Biochemist: An arginine stands out from an alanine-rich helix on our target, a Hyphomicrobiales dehydratase. What suits a nanobody at this site?

The target sequence: MSFFDDIVIGEPVEIGTHLFTAEEIVRFARAFDPQPFHLDAEAAKASLFGGLCASGWHTTAVFMKLNVAFMAATAARRAAEGLDEPQWGPSPGVRNIKWLRPVYAGDRITYRTTATAKRLSQRRHGWAVIDSHVDAETQDGKAALGFDASVFLRTA

The starting nanobody: EVQLVESGGGVVQPGRSLRLSCAASGFPIRAYFMHWVRQAPGKGLEWIGNILNAGLIYYNPSLKSLVTISRDDSTNTLYLQMNSLRAEDTAIYYCARSPGVVIGGVEGLDYWGKGTLVTVSS

Modelled complex:
């Protein structure tokens, strides 16, 4: 059975967990989102957020970091079992990004993907499109991030 | 049976280097994230880092300049190189495994070794 056949629609898959440290939060923000409440704990405490928190773009970027690692581990496990390895193509896009609550320094965030559809591409023969929903939760089970994504998968 | 056996601990002087090994059996380390974790006396567990392969290595940012994680798939062995050791690096060092990505913590590590003691003392 191919990797495409093994994708279960509607089943959440935990791809990884990431601890957001104050140092990492400041480092990302300094480069990409240098707002005071992402850079300085005192300024953040005085803000509407009430504490040093990660940029929403940082929490979204961590999804990709974990997803790449998860896909590498999946491929390695399939190879060890003599199964086909997934061959991912480009992403046509990400939609509906929602930053539902602040991710504070010290938070541990768990990311999950759920395949919502899989279909053979009519325009790109030998490829499928996999649609997924991504969600991320705090250690307390509270929603922090959600978005929808699509990616091509080679089928032939 | 999954087994992880750490070795290479002992007493070492401050400023010196030490290399720890973890011999894995019962599974191929190339298919899992392999981790180093330590526990100093009277402290909680501190995640050091993990590795899946040479391009996918993650470190605790506070330790990144002091440690290097590597592995040898042919001997199924995980390594931790520690440099410029300090008294605060005195700890029991554990090798552990996870089937998924775990960064910055120890939740989700499914098999652990018994640990090897490193004492940094003059």
């Amino acid at each position: 059975m191919s990797f495409f056949d093994d994708i279960v629609i509607g089943e959440p898959v935990e791809i990884g967990t990431h601890l957001f440290t104050a140092e990492e939060i400041v480092r990302f923000a300094r480069a990409f989102d240098p707002q005071p409440f992402h850079l300085d704990a005192e300024a953040a405490k005085a803000s509407l957020f009430g504490g040093l928190c990660a940029s929403g773009w940082h929490t979204t970027a961590v999804f990709m970091k974990l997803n790449v690692a998860f896909m590498a581990a999946t491929a390695a496990r399939r190879a060890a079992e003599g199964l086909d390895e997934p061959q991912w193509g480009p992403s046509p896009g990400v939609r509906n990004i929602k930053w539902l609550r602040p991710v504070y320094a010290g938070d541990r965030i768990t990311y999950r993907t759920t395949a919502t559809a899989k279909r053979l591409s009519q325009r790109r023969h030998g490829w499928a499109v996999i649609d997924s929903h991504v969600d991320a939760e705090t250690q307390d089970g509270k929603a922090a991030l959600g978005f929808d994504a699509s990616v091509f998968l080679r089928t032939a | 049976e999954v087994q992880l056996v750490e070795s290479g601990g002992g007493v070492v002087q401050p400023g010196r280097s030490l290399r720890l090994s973890c011999a894995a059996s019962g599974f191929p380390i190339r298919a899992y994230f392999m981790h180093w974790v330590r526990q100093a006396p009277g402290k909680g567990l501190e995640w050091i880092g993990n590795i899946l392969n040479a391009g996918l290595i993650y470190y605790n940012p506070s330790l990144k300049s002091l440690v290097t994680i590597s592995r040898d798939d042919s001997t199924n062995t995980l390594y931790l190189q520690m440099n410029s050791l300090r008294a605060e690096d005195t700890a029991i060092y554990y090798c552990a495994r996870s089937p998924g990505v775990v960064i910055g913590g120890v939740e989700g590590l499914d098999y652990w070794g018994k640990g090897t003691l490193v004492t940094v003392s003059s």

Structural biologist: All structures and outcomes here come from computation, not experiment. Numbering each chain sequentially, that arginine is target Arg77, which hydrogen-bonds to the backbone of binder Ala31 and Pro99. CDR1 and CDR2 lie against the helix, while CDR3 pairs with a target strand.

Biochemist: What does Val101Leu do?

Structural biologist: Predicted affinity rises sharply, making this the working design. This CDR3 residue keeps its backbone bond to target Thr17 and its packing on Leu66 and Ala69, but loses Phe70. Binder Ala31 and Tyr32 gain contacts with target Ala76 and Arg77, respectively, so the benefit may be indirect.

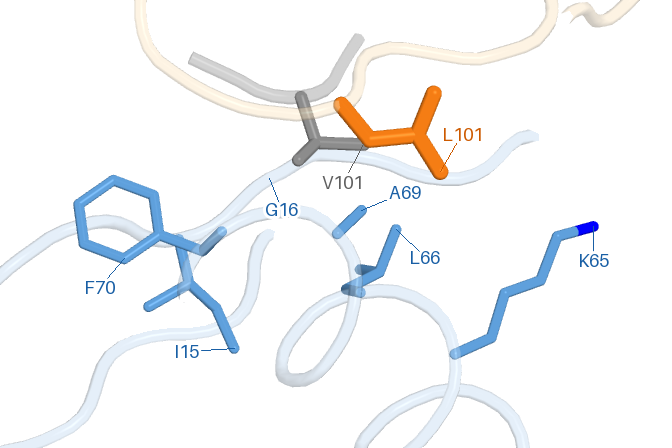
Val101Leu near target Leu66, Ala69 and Phe70, with the old side chain gray, the new orange and the target blue. Throughout, dashed lines are the polar contacts of just the one model drawn; only those that persist from model to model count as bonds in the text.

Biochemist: And Tyr58Thr/Gly104Ile?

Structural biologist: That is expected to be a much weaker binder, with no reliable placement. Threonine may be too short to replace the CDR2 tyrosine against target Lys65, or isoleucine may crowd the spot where glycine grazes target Leu19.

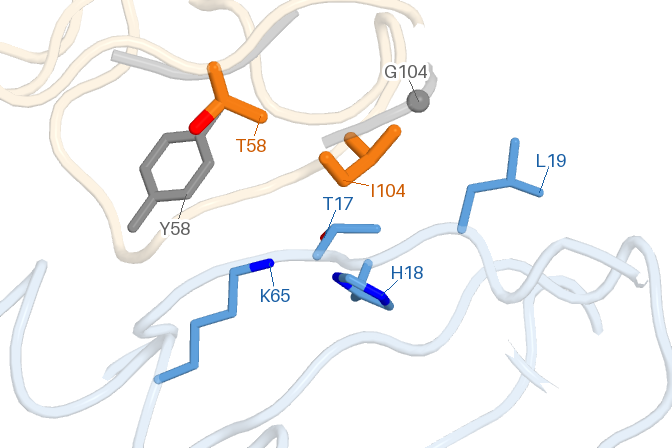
Tyr58Thr/Gly104Ile overlaid on the earlier pose, near target Leu19 and Lys65.

Biochemist: What about Pro99Ile/Ile103Asn?

Structural biologist: Predicted affinity falls steeply, and the binding geometry is uncertain. In the working design, Pro99 bonds to target Arg77, while Ile103 pairs with target Thr17 and Leu19 and rests against His18. Losing either proline's rigidity or isoleucine's nonpolar surface could unsettle CDR3.

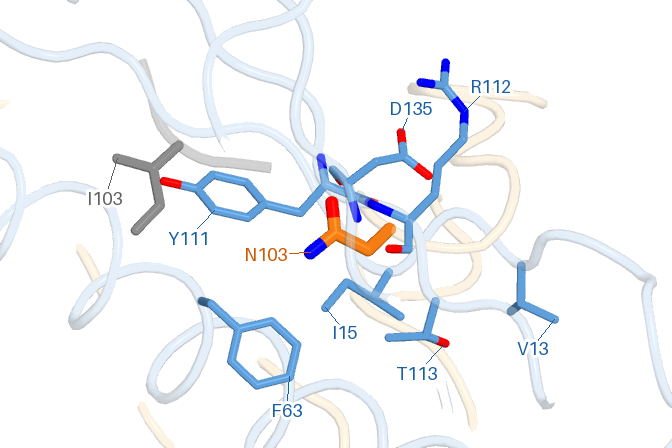
Ile103Asn superimposed on the earlier pose, with target Ile15, Phe63 and Tyr111.

Biochemist: How does Leu56Phe/Leu101Pro fare?

Structural biologist: Predicted affinity rises, and both mutations carry forward. Where leucine only skims the helix, Phe56 in CDR2 covers target Val68, Ala69 and Ala72. Pro101 keeps the bond to target Thr17 and adds Gly16 and Phe70. Closer packing at either position could explain the gain.

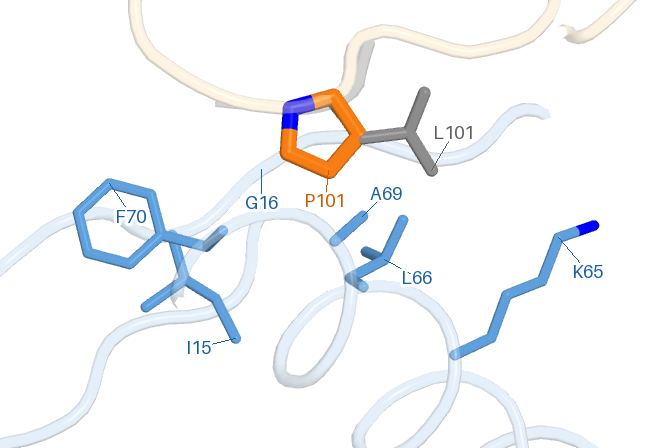
Leu101Pro beside target Gly16, Leu66, Ala69 and Phe70.

Biochemist: And Ala31His/Pro99Leu?

Structural biologist: A far weaker binder is expected, without a dependable pose. Both original residues hold target Arg77 through their backbones, and the new side chains might disturb that geometry.

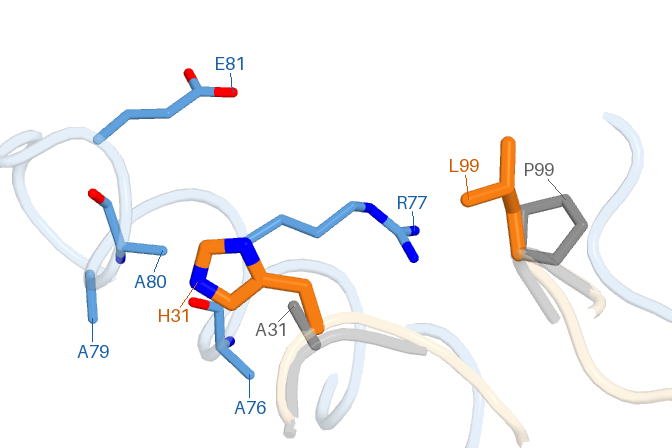
Ala31His/Pro99Leu placed on the earlier pose, near target Ala76, Arg77 and Ala80.

Biochemist: What happens with Arg30Val/Gly105Glu?

Structural biologist: Predicted affinity falls sharply. Glu105 in CDR3 gains a salt bridge to target Arg108 and contact with Thr17, while position 30 in CDR1 loses only a glancing touch on target Ala80. These contacts don't explain the drop.

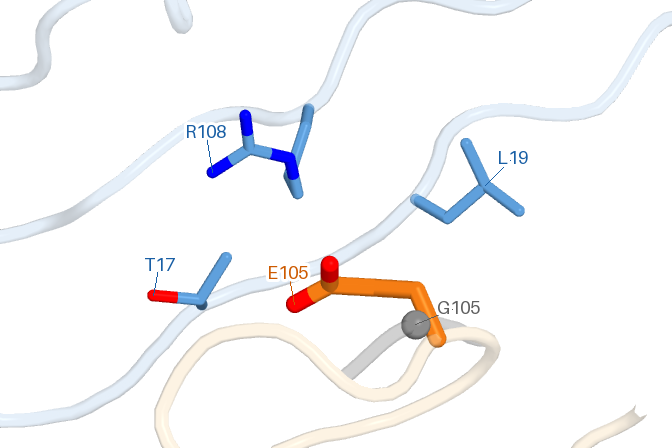
Gly105Glu with target Thr17, Leu19 and Arg108.

Biochemist: And Ile103Asp alone?

Structural biologist: Predicted affinity falls a long way, and the complex has no trustworthy arrangement. Isoleucine's bonds to target Thr17 and Leu19 use its backbone, yet the side chain evidently matters. Aspartate is charged and poorly suited to strands, so it may undermine that pairing.

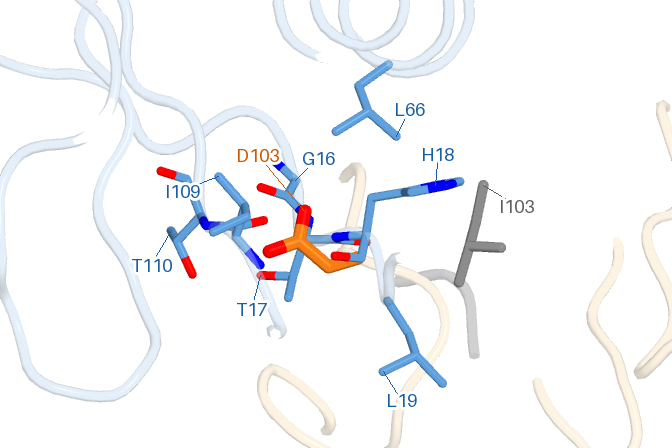
Ile103Asp overlaid on the earlier pose, beside target Thr17, His18 and Leu19.

Biochemist: What does Ala31Tyr/Leu52Phe/Gly100Lys give?

Structural biologist: It is expected to be a weaker binder. Tyr31 adds target Ala80, Phe52 keeps target Ala72 and Ala73, and Lys100 meets target Phe70 and bonds to Glu14's backbone. Despite further packing by CDR3, binder Tyr32 loses target Arg77. That loss, or partly burying lysine's charge, may outweigh the additions.

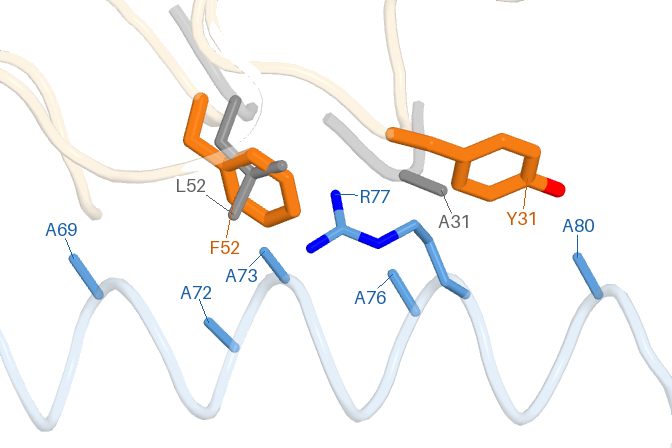
Ala31Tyr/Leu52Phe along target Ala72, Ala73, Arg77 and Ala80.

Biochemist: How about Leu52Val/Gly104Phe?

Structural biologist: Predicted affinity falls heavily, leaving the pose unresolved. Valine may not reach target Ala72 and Ala73 as leucine does, and phenylalanine may not fit near target Leu19. This step cannot separate the two.

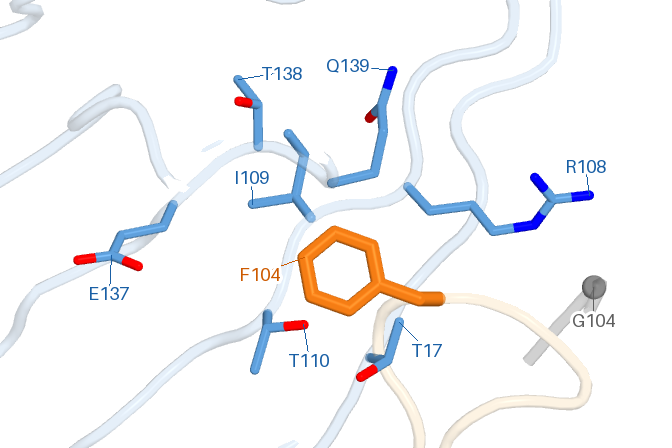
Gly104Phe set on the earlier pose, with target Thr17, Arg108 and Thr110.

Biochemist: And Phe56Tyr/Gly100Val?

Structural biologist: This is expected to be a stronger binder and becomes the working design. Tyr56 keeps the same helix contacts. Where glycine hardly makes contact, Val100 nestles against target Ile15, Gly16 and Phe70, and binder Pro101 now reaches Ile15 too. That nonpolar packing may help, though neither mutation is isolated.

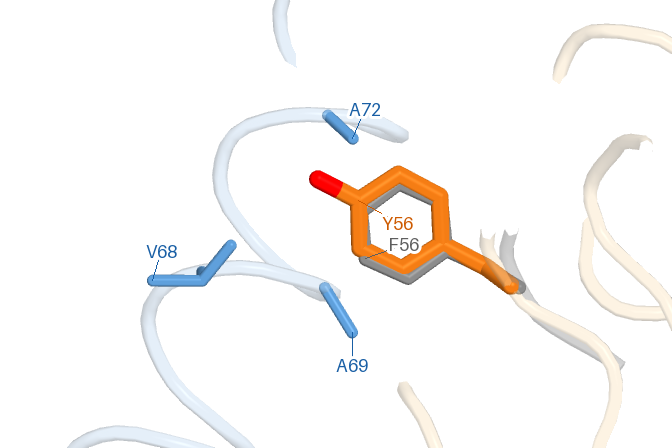
Phe56Tyr against target Val68, Ala69 and Ala72.

Biochemist: What comes of Phe33Leu/Tyr56Phe/Pro101Leu?

Structural biologist: Predicted affinity falls greatly, and no convincing pose emerges. Phe56 and Leu101 each appear in earlier working designs, which casts suspicion on removing Phe33 from target Ala69 and Ala73. However, leucine might also fit poorly beside binder Val100.

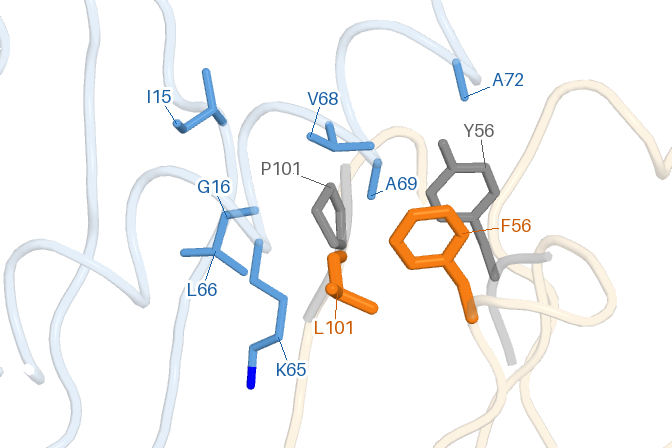
Tyr56Phe/Pro101Leu near target Ile15, Leu66, Val68 and Ala69.

Biochemist: And Phe33Ile alone?

Structural biologist: Predicted affinity falls. Isoleucine makes no lasting contact where the ring meets target Ala69 and Ala73, and binder Pro101 loses target Ile15 and Gly16. The CDR1 ring seems both to reach the helix and to support CDR3.

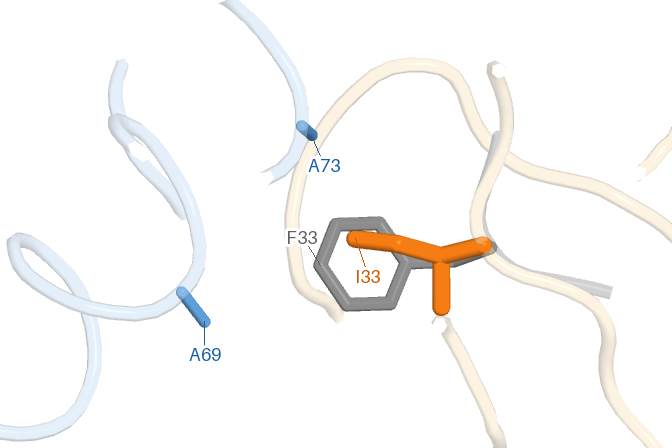
Phe33Ile with target Ala69 and Ala73.

Biochemist: What does Leu52Lys do?

Structural biologist: It is expected to be a much weaker binder, and cannot be placed with confidence. Leucine lies on target Ala72 and Ala73, whose methyl groups presumably offer nothing to compensate a charge.

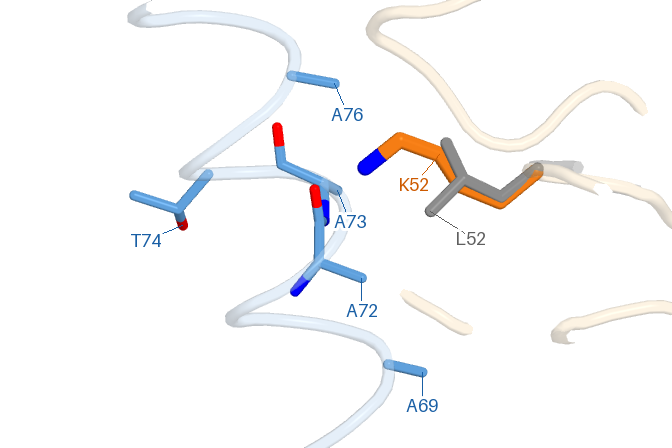
Leu52Lys superimposed on the earlier pose, beside target Ala72 and Ala73.

Biochemist: And Gly55Arg/Tyr56Phe/Tyr58Phe?

Structural biologist: Predicted affinity rises, so these CDR2 mutations join the working design. Both rings shed a hydroxyl but keep their partners: target Val68, Ala69 and Ala72 for Phe56, and target Lys65 for Phe58. Arg55, like glycine, has no persistent partner, so the contacts leave the gain unexplained.

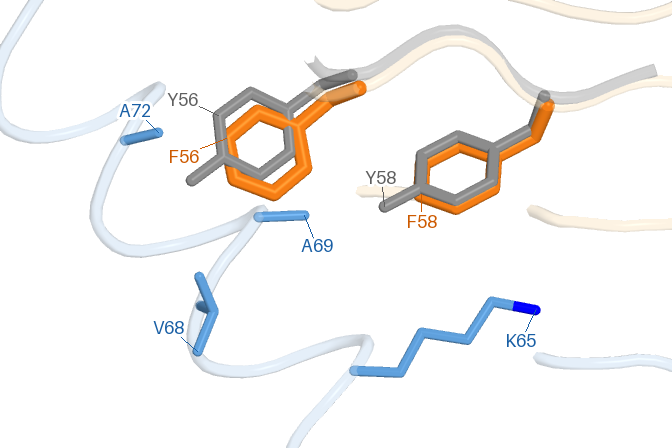
Tyr56Phe/Tyr58Phe against target Lys65, Val68, Ala69 and Ala72.

Biochemist: How does Ala31Gln/Val100Trp/Ile103Leu fare?

Structural biologist: Predicted affinity falls steeply. Leu103 preserves the strand pairing, but Gln31 loses target Ala76, and Trp100 trades target Ile15 and Gly16 for Ala73 and Arg77. Binder Tyr32, Phe33 and Pro101 also lose contacts, suggesting that added bulk displaces neighbors.

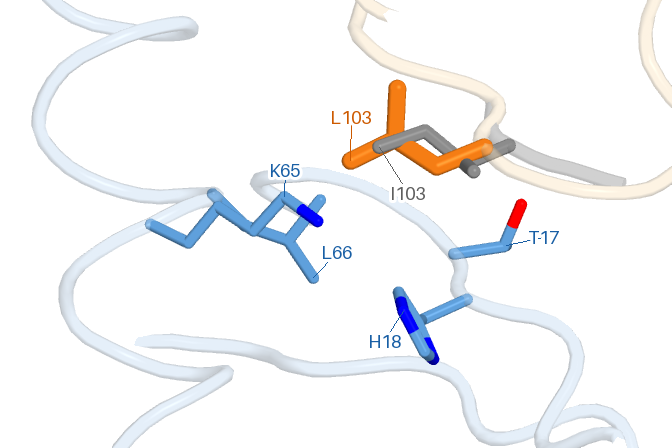
Ile103Leu beside target Thr17, His18, Lys65 and Leu66.

Biochemist: Which design comes out best?

Structural biologist: The one carrying Gly55Arg/Leu56Phe/Tyr58Phe/Gly100Val/Val101Pro, which is expected to be a far stronger binder than the start.

Its sequence: EVQLVESGGGVVQPGRSLRLSCAASGFPIRAYFMHWVRQAPGKGLEWIGNILNARFIFYNPSLKSLVTISRDDSTNTLYLQMNSLRAEDTAIYYCARSPVPVIGGVEGLDYWGKGTLVTVSS

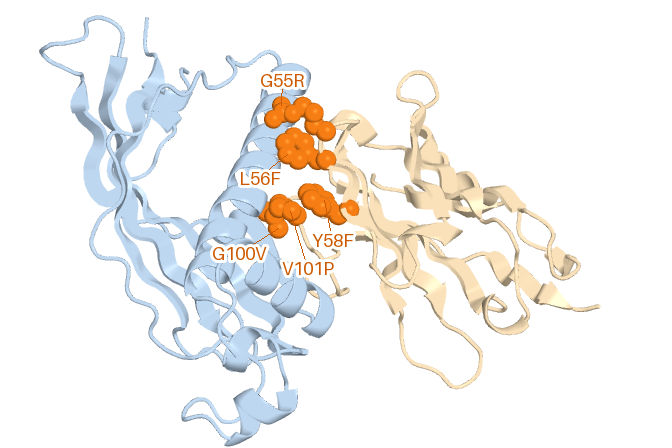
The final complex, with the target pale blue, the binder pale orange and side chains that differ from the start as orange spheres.

Biochemist: So what does this target want?

Structural biologist: The predictions favor nonpolar cover for its helix: aromatic rings at binder positions 33, 56 and 58, and leucine at 52. In CDR3 they favor compact Val100 and Pro101 between helix and strand, with Ile103 pairing along target Thr17 and Leu19. They also favor keeping Ala31 and Pro99 around target Arg77, and the binder's glycines at 104 and 105, although these change only alongside other mutations.

They disfavor lysine at 52, aspartate at 103, loss of the ring at 33 and, less certainly, large side chains at 100. Extra contacts, even a salt bridge, do not guarantee higher predicted affinity.